# Side-chain swaps in a minibinder for a Glomeromycetes F-box protein

The target was an F-box domain-containing protein from Glomeromycetes.

Target sequence: MSYIQKNITSGPLAIPELLEKIFINLEYKDLYSCRTVNHQWSIEASRSLLKQKEKDLYENLNFTKGQLDWSKQETTRLHTIINTANYNWETGYDIKNVHIIVNSRITDLIKILPCLIKSSVLRNKFHSQWQDLYKKARTLEKKIDLLYDIYE

Starting binder: MTRRELFKAPAEAIKAGDREAAEAVAAEYMKKIGEDSNDPADERFLRIIKSNERYLKFRFGGEAQ

Here is the predicted structure of the unmutated complex.
């Protein structure tokens, strides 16, 4: 049985559905190597690479959304604390440090969001999602900048 | 590391793109989280430290070489 499988181009392992099941658990490095075996493996490994890149982009966009949601909550909390003027010098110290962290987070997310979409194919598919996140980040940047003048 | 230093260090590491500094800050966060199980008074501090650790891991953890 096993010695017959060295010619995988003509056996059951040439079936796309079986190759897909084998490739779904492989890392990027292994999938790149699979592309060099033969034409059928090259097609299926390239298909699996694209699926994995799509999954990674989706997960990175969802993580970014979570970070922007956190930043929004903290920005709103900062505005509330400041508008009520309900703190002593130690509370004011914590507020200033939280402002620095949140501002840094928003600024960094604005910087990296364009880099998360590199492929033109994946860019078109996720464009609306990405655009919503970028707009949200720019809105938060304006809100957090309003707080900056109070501490300077 | 003091609380003041723990608040500022992630921003400095991210701004500089300094992986080594980010790893050092993440190690201090993990140490502080483990030690601070007996500090009931500063839930906000712990929440912010945990958020920073997750973000540093996102920014630098996937590109480690």
């Amino acid at each position: 049985m096993s010695y017959i499988q060295k010619n995988i181009t003509s056996g059951p392992l040439a079936i796309p559905e079986l190759l897909e099941k084998i490739f779904i658990n492989l890392e990027y490095k292994d999938l790149y190597s699979c592309r060099t075996v033969n034409h059928q493996w090259s097609i299926e490994a390239s298909r699996s690479l694209l699926k994995q890149k799509e999954k990674d982009l989706y997960e990175n966009l969802n993580f970014t959304k979570g970070q922007l949601d956190w930043s929004k909550q903290e920005t709103t909390r900062l505005h509330t604390i400041i508008n009520t003027a309900n703190y002593n010098w130690e509370t004011g110290y914590d507020i200033k440090n939280v402002h620095i962290i949140v501002n840094s987070r928003i600024t960094d997310l604005i910087k990296i969001l364009p880099c998360l979409i590199k492929s033109s194919v994946l860019r078109n598919k996720f464009h609306s999602q990405w655009q919503d996140l970028y707009k949200k980040a720019r809105t938060l940047e304006k809100k957090i900048d309003l707080l900056y003048d109070i501490y300077e | 590391m003091t609380r003041r230093e723990l608040f500022k260090a992630p921003a400095e590491a991210i701004k500089a793109g300094d992986r080594e500094a980010a790893e050092a800050v993440a190690a201090e966060y993990m140490k502080k989280i483990g030690e601070d199980s007996n500090d009931p008074a500063d839930e906000r501090f712990l929440r912010i430290i945990k958020s920073n650790e997750r973000y540093l891991k996102f920014r630098f953890g996937g590109e480690a070489q």

All structures and binding outcomes described here were computed, not measured.

## Arginine in place of Phe45, leucine in place of Gly62

The first step put arginine in place of Phe45 and leucine in place of Gly62, both in binder helix 3. The starting binder could not be placed reliably, so neither had known contacts. The swaps were expected to improve binding greatly and were kept. Arg45 formed a salt bridge with target Asp94, and Leu62 lay against target Asn60 and Leu116. These distant contacts may have anchored both ends of the helix, though neither swap was tested alone.

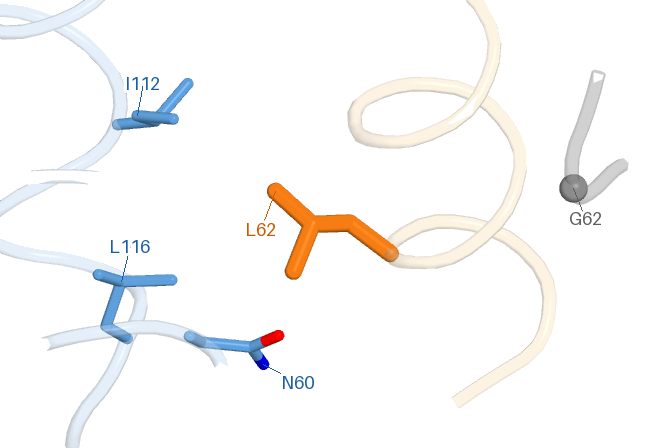
Leucine (orange) in place of Gly62 (gray, old binder superimposed), with target Asn60, Ile112 and Leu116 (blue). Each close-up shows one of several predicted models, with close polar atoms joined by dashes; some don't hold up in repeat predictions, and the text doesn't count them.

## Asparagine in place of Tyr55, tryptophan in place of Phe58

In helix 3, Tyr55 touched target Gln67, Arg105 and Leu109 and hydrogen-bonded to Asp108, while Phe58 met target Asn60, Phe63 and Ile112. Compared with the best design so far, asparagine at 55 and tryptophan at 58 produced far looser predicted binding and were dropped. The binder's position became uncertain. Asparagine was probably too small to replace the ring, and tryptophan may have been too bulky.

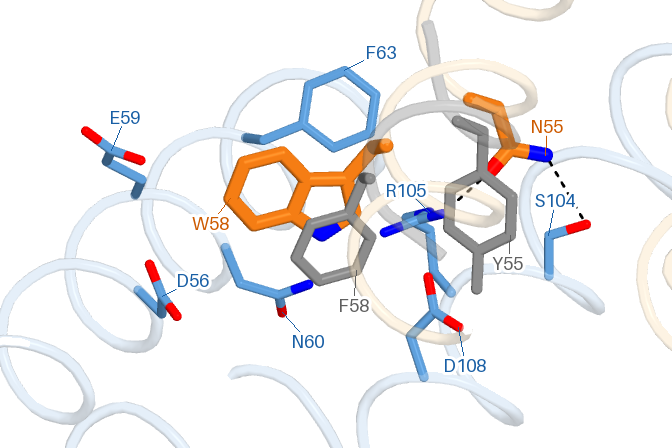
Asparagine in place of Tyr55 and tryptophan in place of Phe58, near target Asn60, Phe63, Arg105 and Asp108.

## Phenylalanine in place of Asp39, tyrosine in place of Ala41

The binder's loop residue Asp39 grazed target Glu90, and Ala41 in helix 3 grazed target Asp94. With phenylalanine and tyrosine in their respective places, the modelled hold on the target loosened, and both were discarded. Neither ring found a lasting partner along this acidic edge, and such faint lost contacts hardly explained the decline.

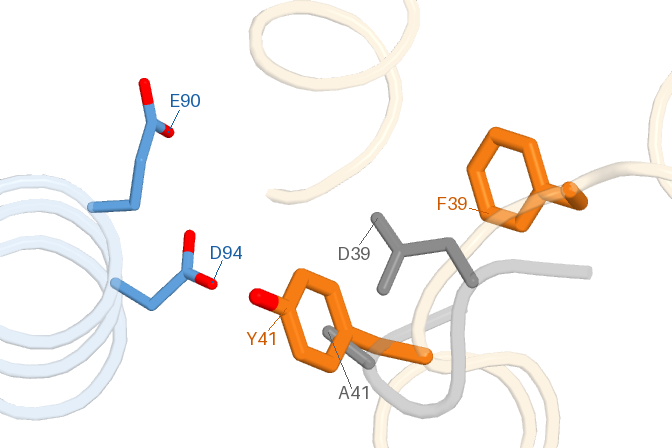
Tyrosine in place of Ala41 and phenylalanine in place of Asp39, with target Glu90 and Asp94.

## Lysine in place of Ser51

Ser51, in helix 3, hydrogen-bonded to target Arg105. The complex with lysine there was predicted to be far looser, so serine stayed. No dependable binding position emerged. A long, positive side chain probably crowded the site and repelled Arg105.

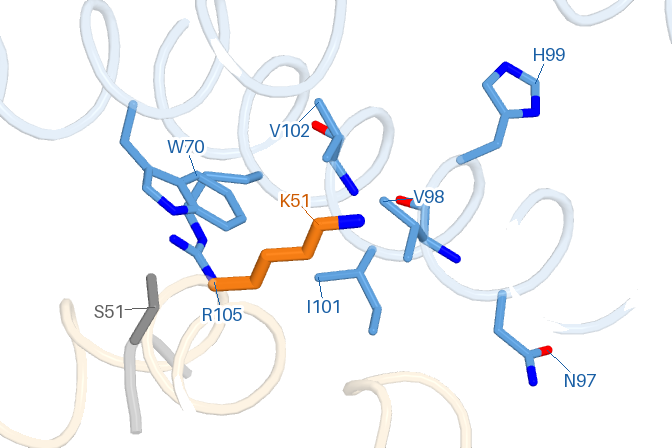
Lysine in place of Ser51, overlaid on the earlier pose, near target Trp70, Ile101 and Arg105.

## Serine in place of Gly61

Gly61, late in helix 3, had no persistent contact with the target. Predicted affinity increased with serine in its place, and the swap was carried forward. Serine made no lasting contact either, so contacts did not explain the gain. It may have steadied the helix, being less flexible than glycine.

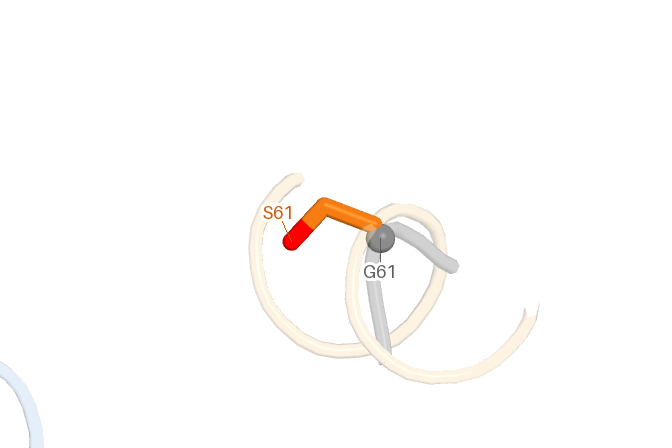
Serine in place of Gly61, with no target residue close enough to show.

## Phenylalanine in place of Pro10, asparagine in place of Asp36

Neither Pro10 in helix 1 nor Asp36 in a loop engaged the target consistently. Phenylalanine at 10 and asparagine at 36 were expected to improve binding greatly, and both joined the best design so far. Phe10 rested on target Ile101, while Asn36 stayed free. Binder Lys8, Ala11 and Ile14 gained contacts with target Tyr93, Asn97 and Ile101, respectively. Binder Arg44 moved away from target Glu74 and Arg77, and binder Asn52 lost its hydrogen bond to target Arg105. Removing proline plausibly let helix 1 settle onto the target, although the swaps were not separated.

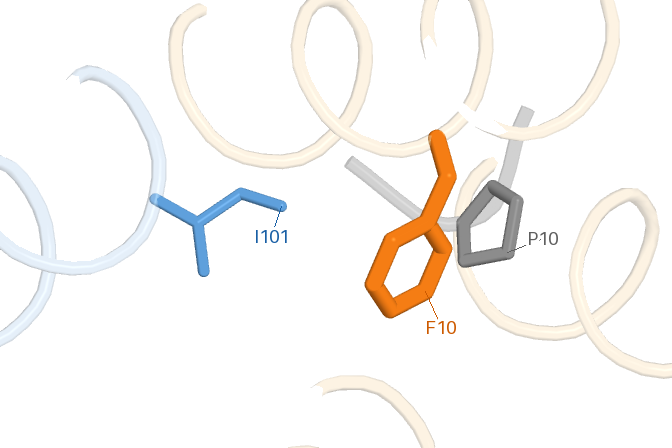
Phenylalanine in place of Pro10, with target Ile101.

## Histidine in place of Arg47, arginine in place of Tyr55

Arg47, in helix 3, formed a salt bridge with target Glu74 and lay against the like-charged Arg77; Tyr55 still sat among target Gln67, Arg105, Asp108 and Leu109. Histidine at 47 and arginine at 55 produced much looser computed binding than the best design so far and were rejected. The binder no longer docked reliably. Losing the tyrosine ring and adding positive charge beside Arg105 offered one likely explanation.

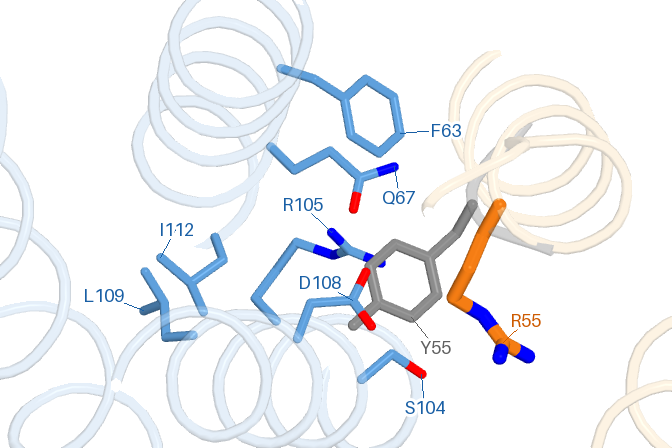
Arginine in place of Tyr55, near target Gln67, Arg105, Asp108 and Leu109.

## Asparagine in place of Arg4, glutamate in place of Phe58

Arg4, in helix 1, lay along target Trp89 and Tyr93 and paired with Glu90, while Phe58 touched target Asn60, Phe63 and Ile112. With asparagine at 4 and glutamate at 58, the predicted hold loosened, and neither was kept. Asn4 only brushed Tyr93, and Glu58 retained just Phe63. New contacts from binder Ser51, Tyr55 and Arg59 apparently could not offset the lost salt bridge and nonpolar surface.

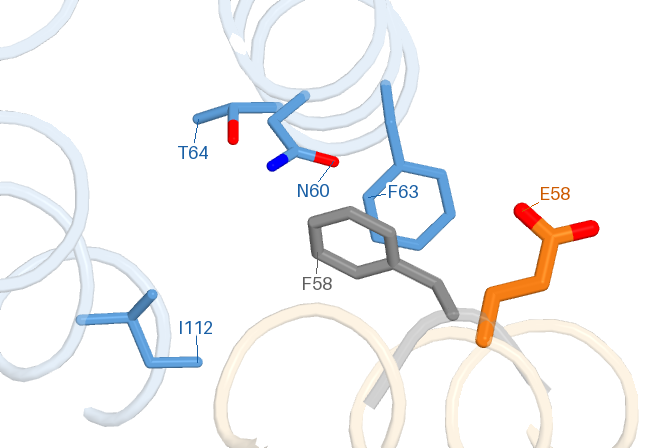
Glutamate in place of Phe58, with target Asn60, Phe63, Thr64 and Ile112.

## Histidine in place of Arg45, tyrosine in place of Phe58

This step put histidine in place of Arg45, a partner of target Asp94, and tyrosine in place of Phe58, which met target Asn60, Phe63 and Ile112. The complex was predicted to be looser, and the pair was set aside. His45 traded the salt bridge for contact with target Tyr93 and a hydrogen bond to the Asp94 backbone. Tyr58 hydrogen-bonded to Asn60 but lost Ile112. Either exchange could have been unfavorable.

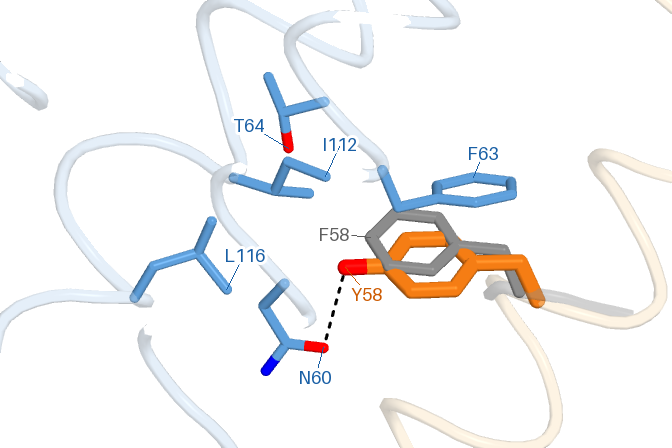
Tyrosine in place of Phe58, near target Asn60, Phe63 and Ile112.

## Threonine in place of Ala11, proline in place of Ala41

Ala11, in helix 1, nestled against target Asn97, Ile100 and Ile101, whereas Ala41 only skimmed target Asp94. Predicted affinity was roughly maintained with threonine at 11 and proline at 41, and the best design so far stood. Thr11 kept alanine's partners, suggesting room for a modestly larger residue, and Pro41 had none. Binder Arg4 lost its salt bridge to target Glu90 without evident net cost.

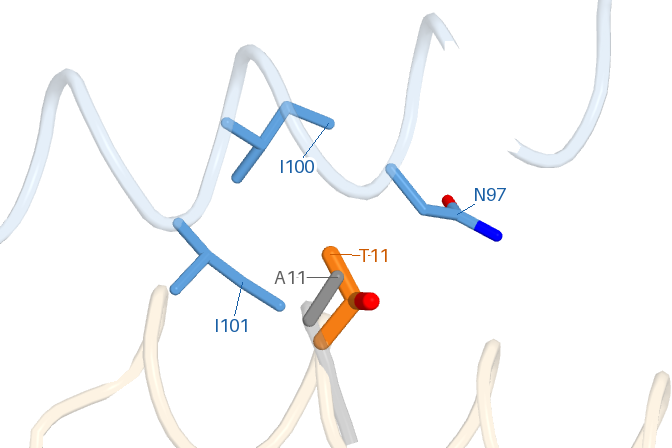
Threonine in place of Ala11, with target Asn97, Ile100 and Ile101.

## Tyrosine in place of Phe10, glutamate in place of Gln65

Phe10 leaned on target Ile101, and the binder's terminal Gln65 touched target Asp56 and hydrogen-bonded to Asn60. Tyrosine at 10 and glutamate at 65 were expected to leave binding about as it was, and were not adopted. Tyr10 preserved the ring contact. Glu65 disengaged, perhaps repelled by Asp56, while binder Ser51, Asn52 and Arg59 gained contacts that may have compensated.

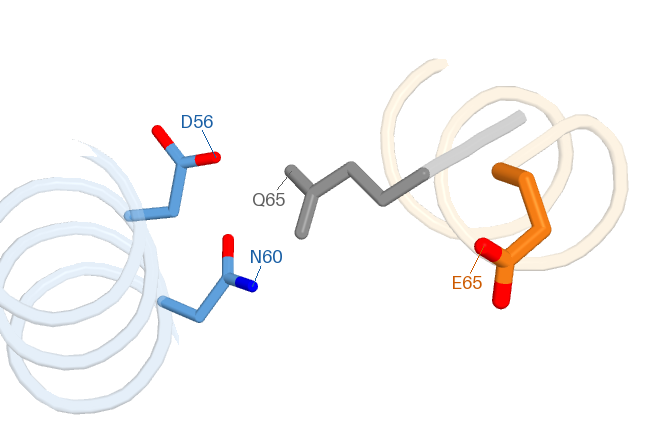
Glutamate in place of Gln65, with target Asp56 and Asn60.

## Methionine in place of Ile14

Ile14, in helix 1, pressed against target Ile101. Methionine in its place produced looser modelled binding than the best design so far, so isoleucine remained. Met14 only grazed target Ile101 and Ser104. Its flexible, unbranched chain probably fitted this surface less snugly.

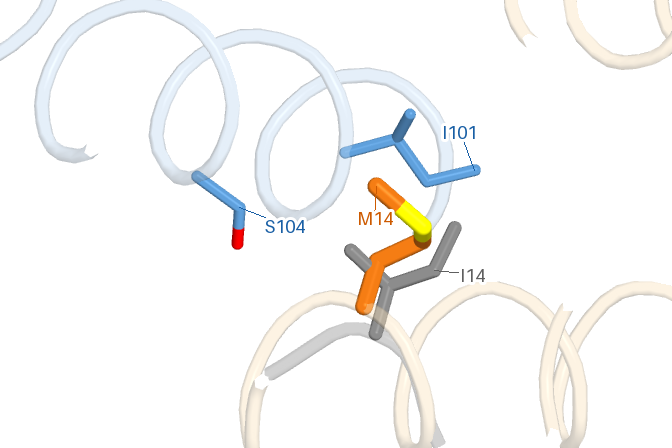
Methionine in place of Ile14, with target Ile101 and Ser104.

## Valine in place of Ile48

Ile48, in helix 3, contacted target Trp70, Glu74, Val98 and Ile101. With valine there, the predicted hold was essentially unchanged, and the swap was not carried forward. Val48 reached only Val98 and Ile101, suggesting that this nonpolar pair supplied most of the position's value.

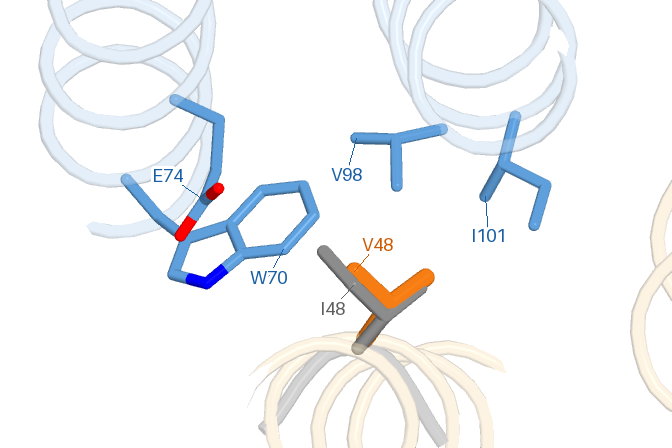
Valine in place of Ile48, with target Trp70, Glu74, Val98 and Ile101.

## Lysine in place of Arg4, methionine in place of Ile14

Arg4 engaged target Trp89, Glu90 and Tyr93, and Ile14 met target Ile101. The complex bearing lysine at 4 and methionine at 14 was predicted to be looser, and both were dropped. Lys4 kept only Tyr93, while Met14 still touched Ile101. Because methionine alone had already weakened predicted binding, lysine's share remained unclear.

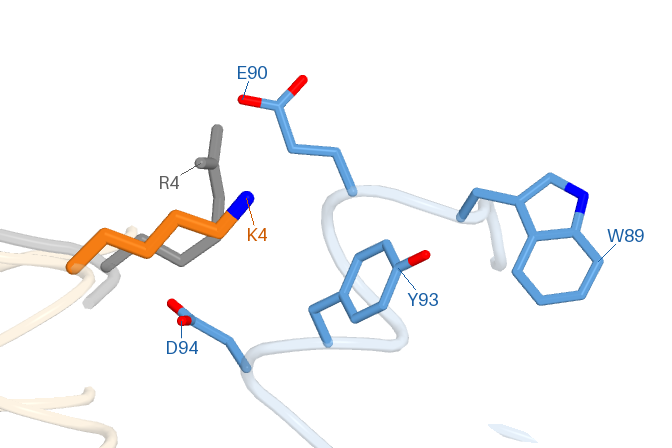
Lysine in place of Arg4, with target Trp89, Glu90, Tyr93 and Asp94.

## Aspartate in place of Phe7, alanine in place of Arg59

Phe7, in helix 1, covered target Asn97, Val98 and Ile101. Arg59, in helix 3, formed a salt bridge with target Asp108 and touched Ile112. Computed affinity decreased sharply with aspartate at 7 and alanine at 59, and neither was retained. The binder could not be positioned with confidence. Charge on a hydrophobic patch and a missing salt bridge were both plausible causes.

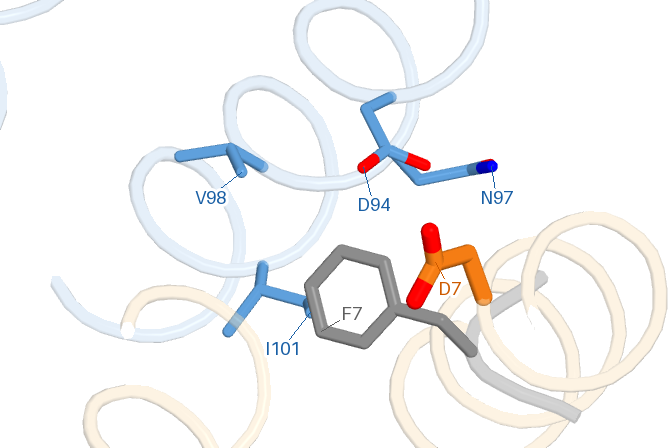
Aspartate in place of Phe7, overlaid on the earlier pose, near target Asn97, Val98 and Ile101.

## Arginine in place of Lys8

Lys8, in helix 1, ran alongside target Tyr93 and Asn97. Arginine in its place was expected to leave binding much the same, so lysine stayed. Arg8 kept both contacts and hydrogen-bonded to Asn97, but approached the positive target Lys96. These effects may have cancelled.

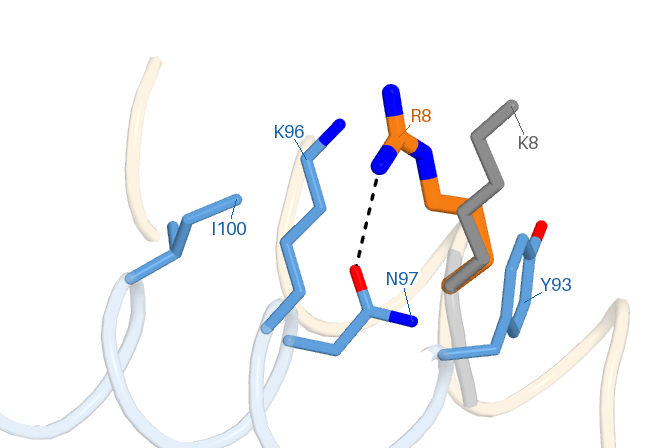
Arginine in place of Lys8, with target Tyr93, Lys96, Asn97 and Ile100.

## Isoleucine in place of Ala11, tyrosine in place of Phe58

Ala11 faced target Asn97, Ile100 and Ile101, and Phe58 faced target Asn60, Phe63 and Ile112. Against the best design so far, isoleucine at 11 and tyrosine at 58 produced far looser predicted binding and were discarded. Tyr58 again hydrogen-bonded to Asn60 and lost Ile112. Ile11 kept its partners, but binder Phe7 and Phe10 lost Ile101, and binder Lys8 lost Asn97. Isoleucine, larger than the tolerated threonine, may have wedged helix 1 away.

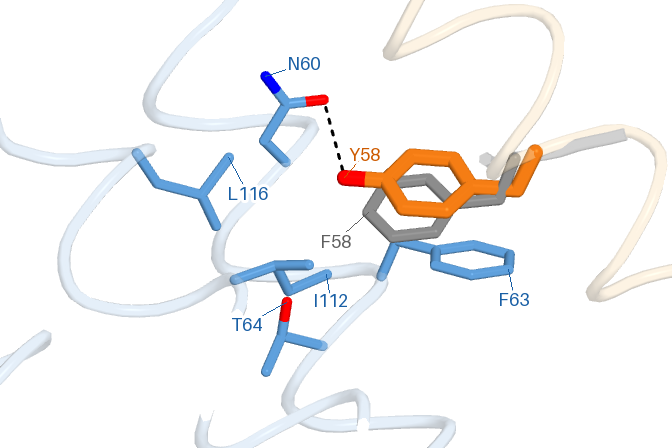
Tyrosine in place of Phe58, near target Asn60, Phe63, Ile112 and Leu116.

## Serine in place of Arg47

Arg47 paired with target Glu74 while lying against target Arg77. With serine in its place, the modelled hold was about unchanged, and the swap was not kept. Ser47 made no lasting contact, but binder Arg44 switched its salt bridge from target Asp94 to Glu74. That switch, with relief from repulsion by Arg77, may have covered the loss.

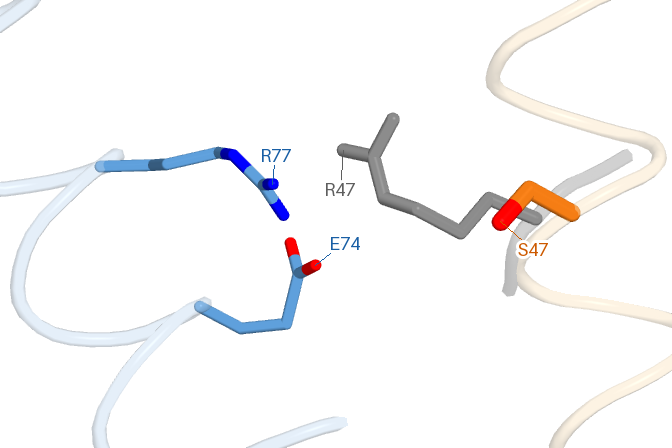
Serine in place of Arg47, with target Glu74 and Arg77.

## The best design and what the predictions favor

The best design overall carried Phe10, Asn36, Arg45, Ser61 and Leu62. It had a confidently modelled interface and far better predicted binding than the start.

Final binder: MTRRELFKAFAEAIKAGDREAAEAVAAEYMKKIGENSNDPADERRLRIIKSNERYLKFRFSLEAQ

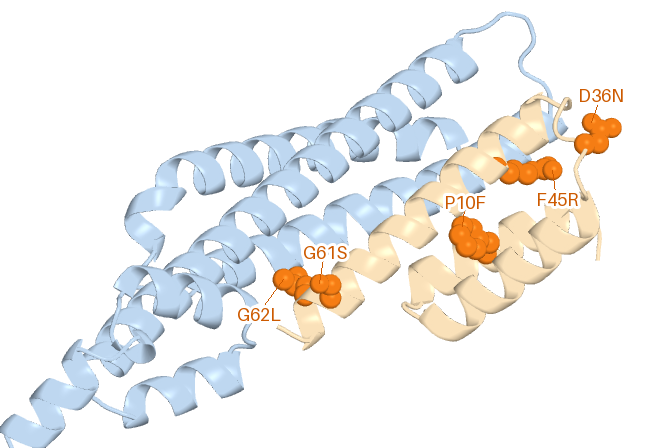
The final complex, with the target pale blue, the binder pale orange and changed side chains as orange spheres.

The predictions favored a binder whose helices 1 and 3 met over target Val98 and Ile101. This patch suited aromatic rings at binder positions 7 and 10, a small residue at 11, isoleucine at 14, and isoleucine or valine at 48. Further along helix 3, they favored serine at 51 and tyrosine at 55 beside target Arg105, with phenylalanine at 58 and leucine at 62 toward target Phe63, Ile112 and Leu116. Binder arginines at 4, 44, 45 and 59 complemented target Glu90, Asp94 and Asp108, whereas position 47 tolerated serine.

The predictions argued against lysine at 51 and methionine at 14. On the evidence of paired swaps only, they also disfavored proline at 10, charge at 7, bulk at 11, rings at 39 and 41, and every tested replacement of Tyr55 or Phe58.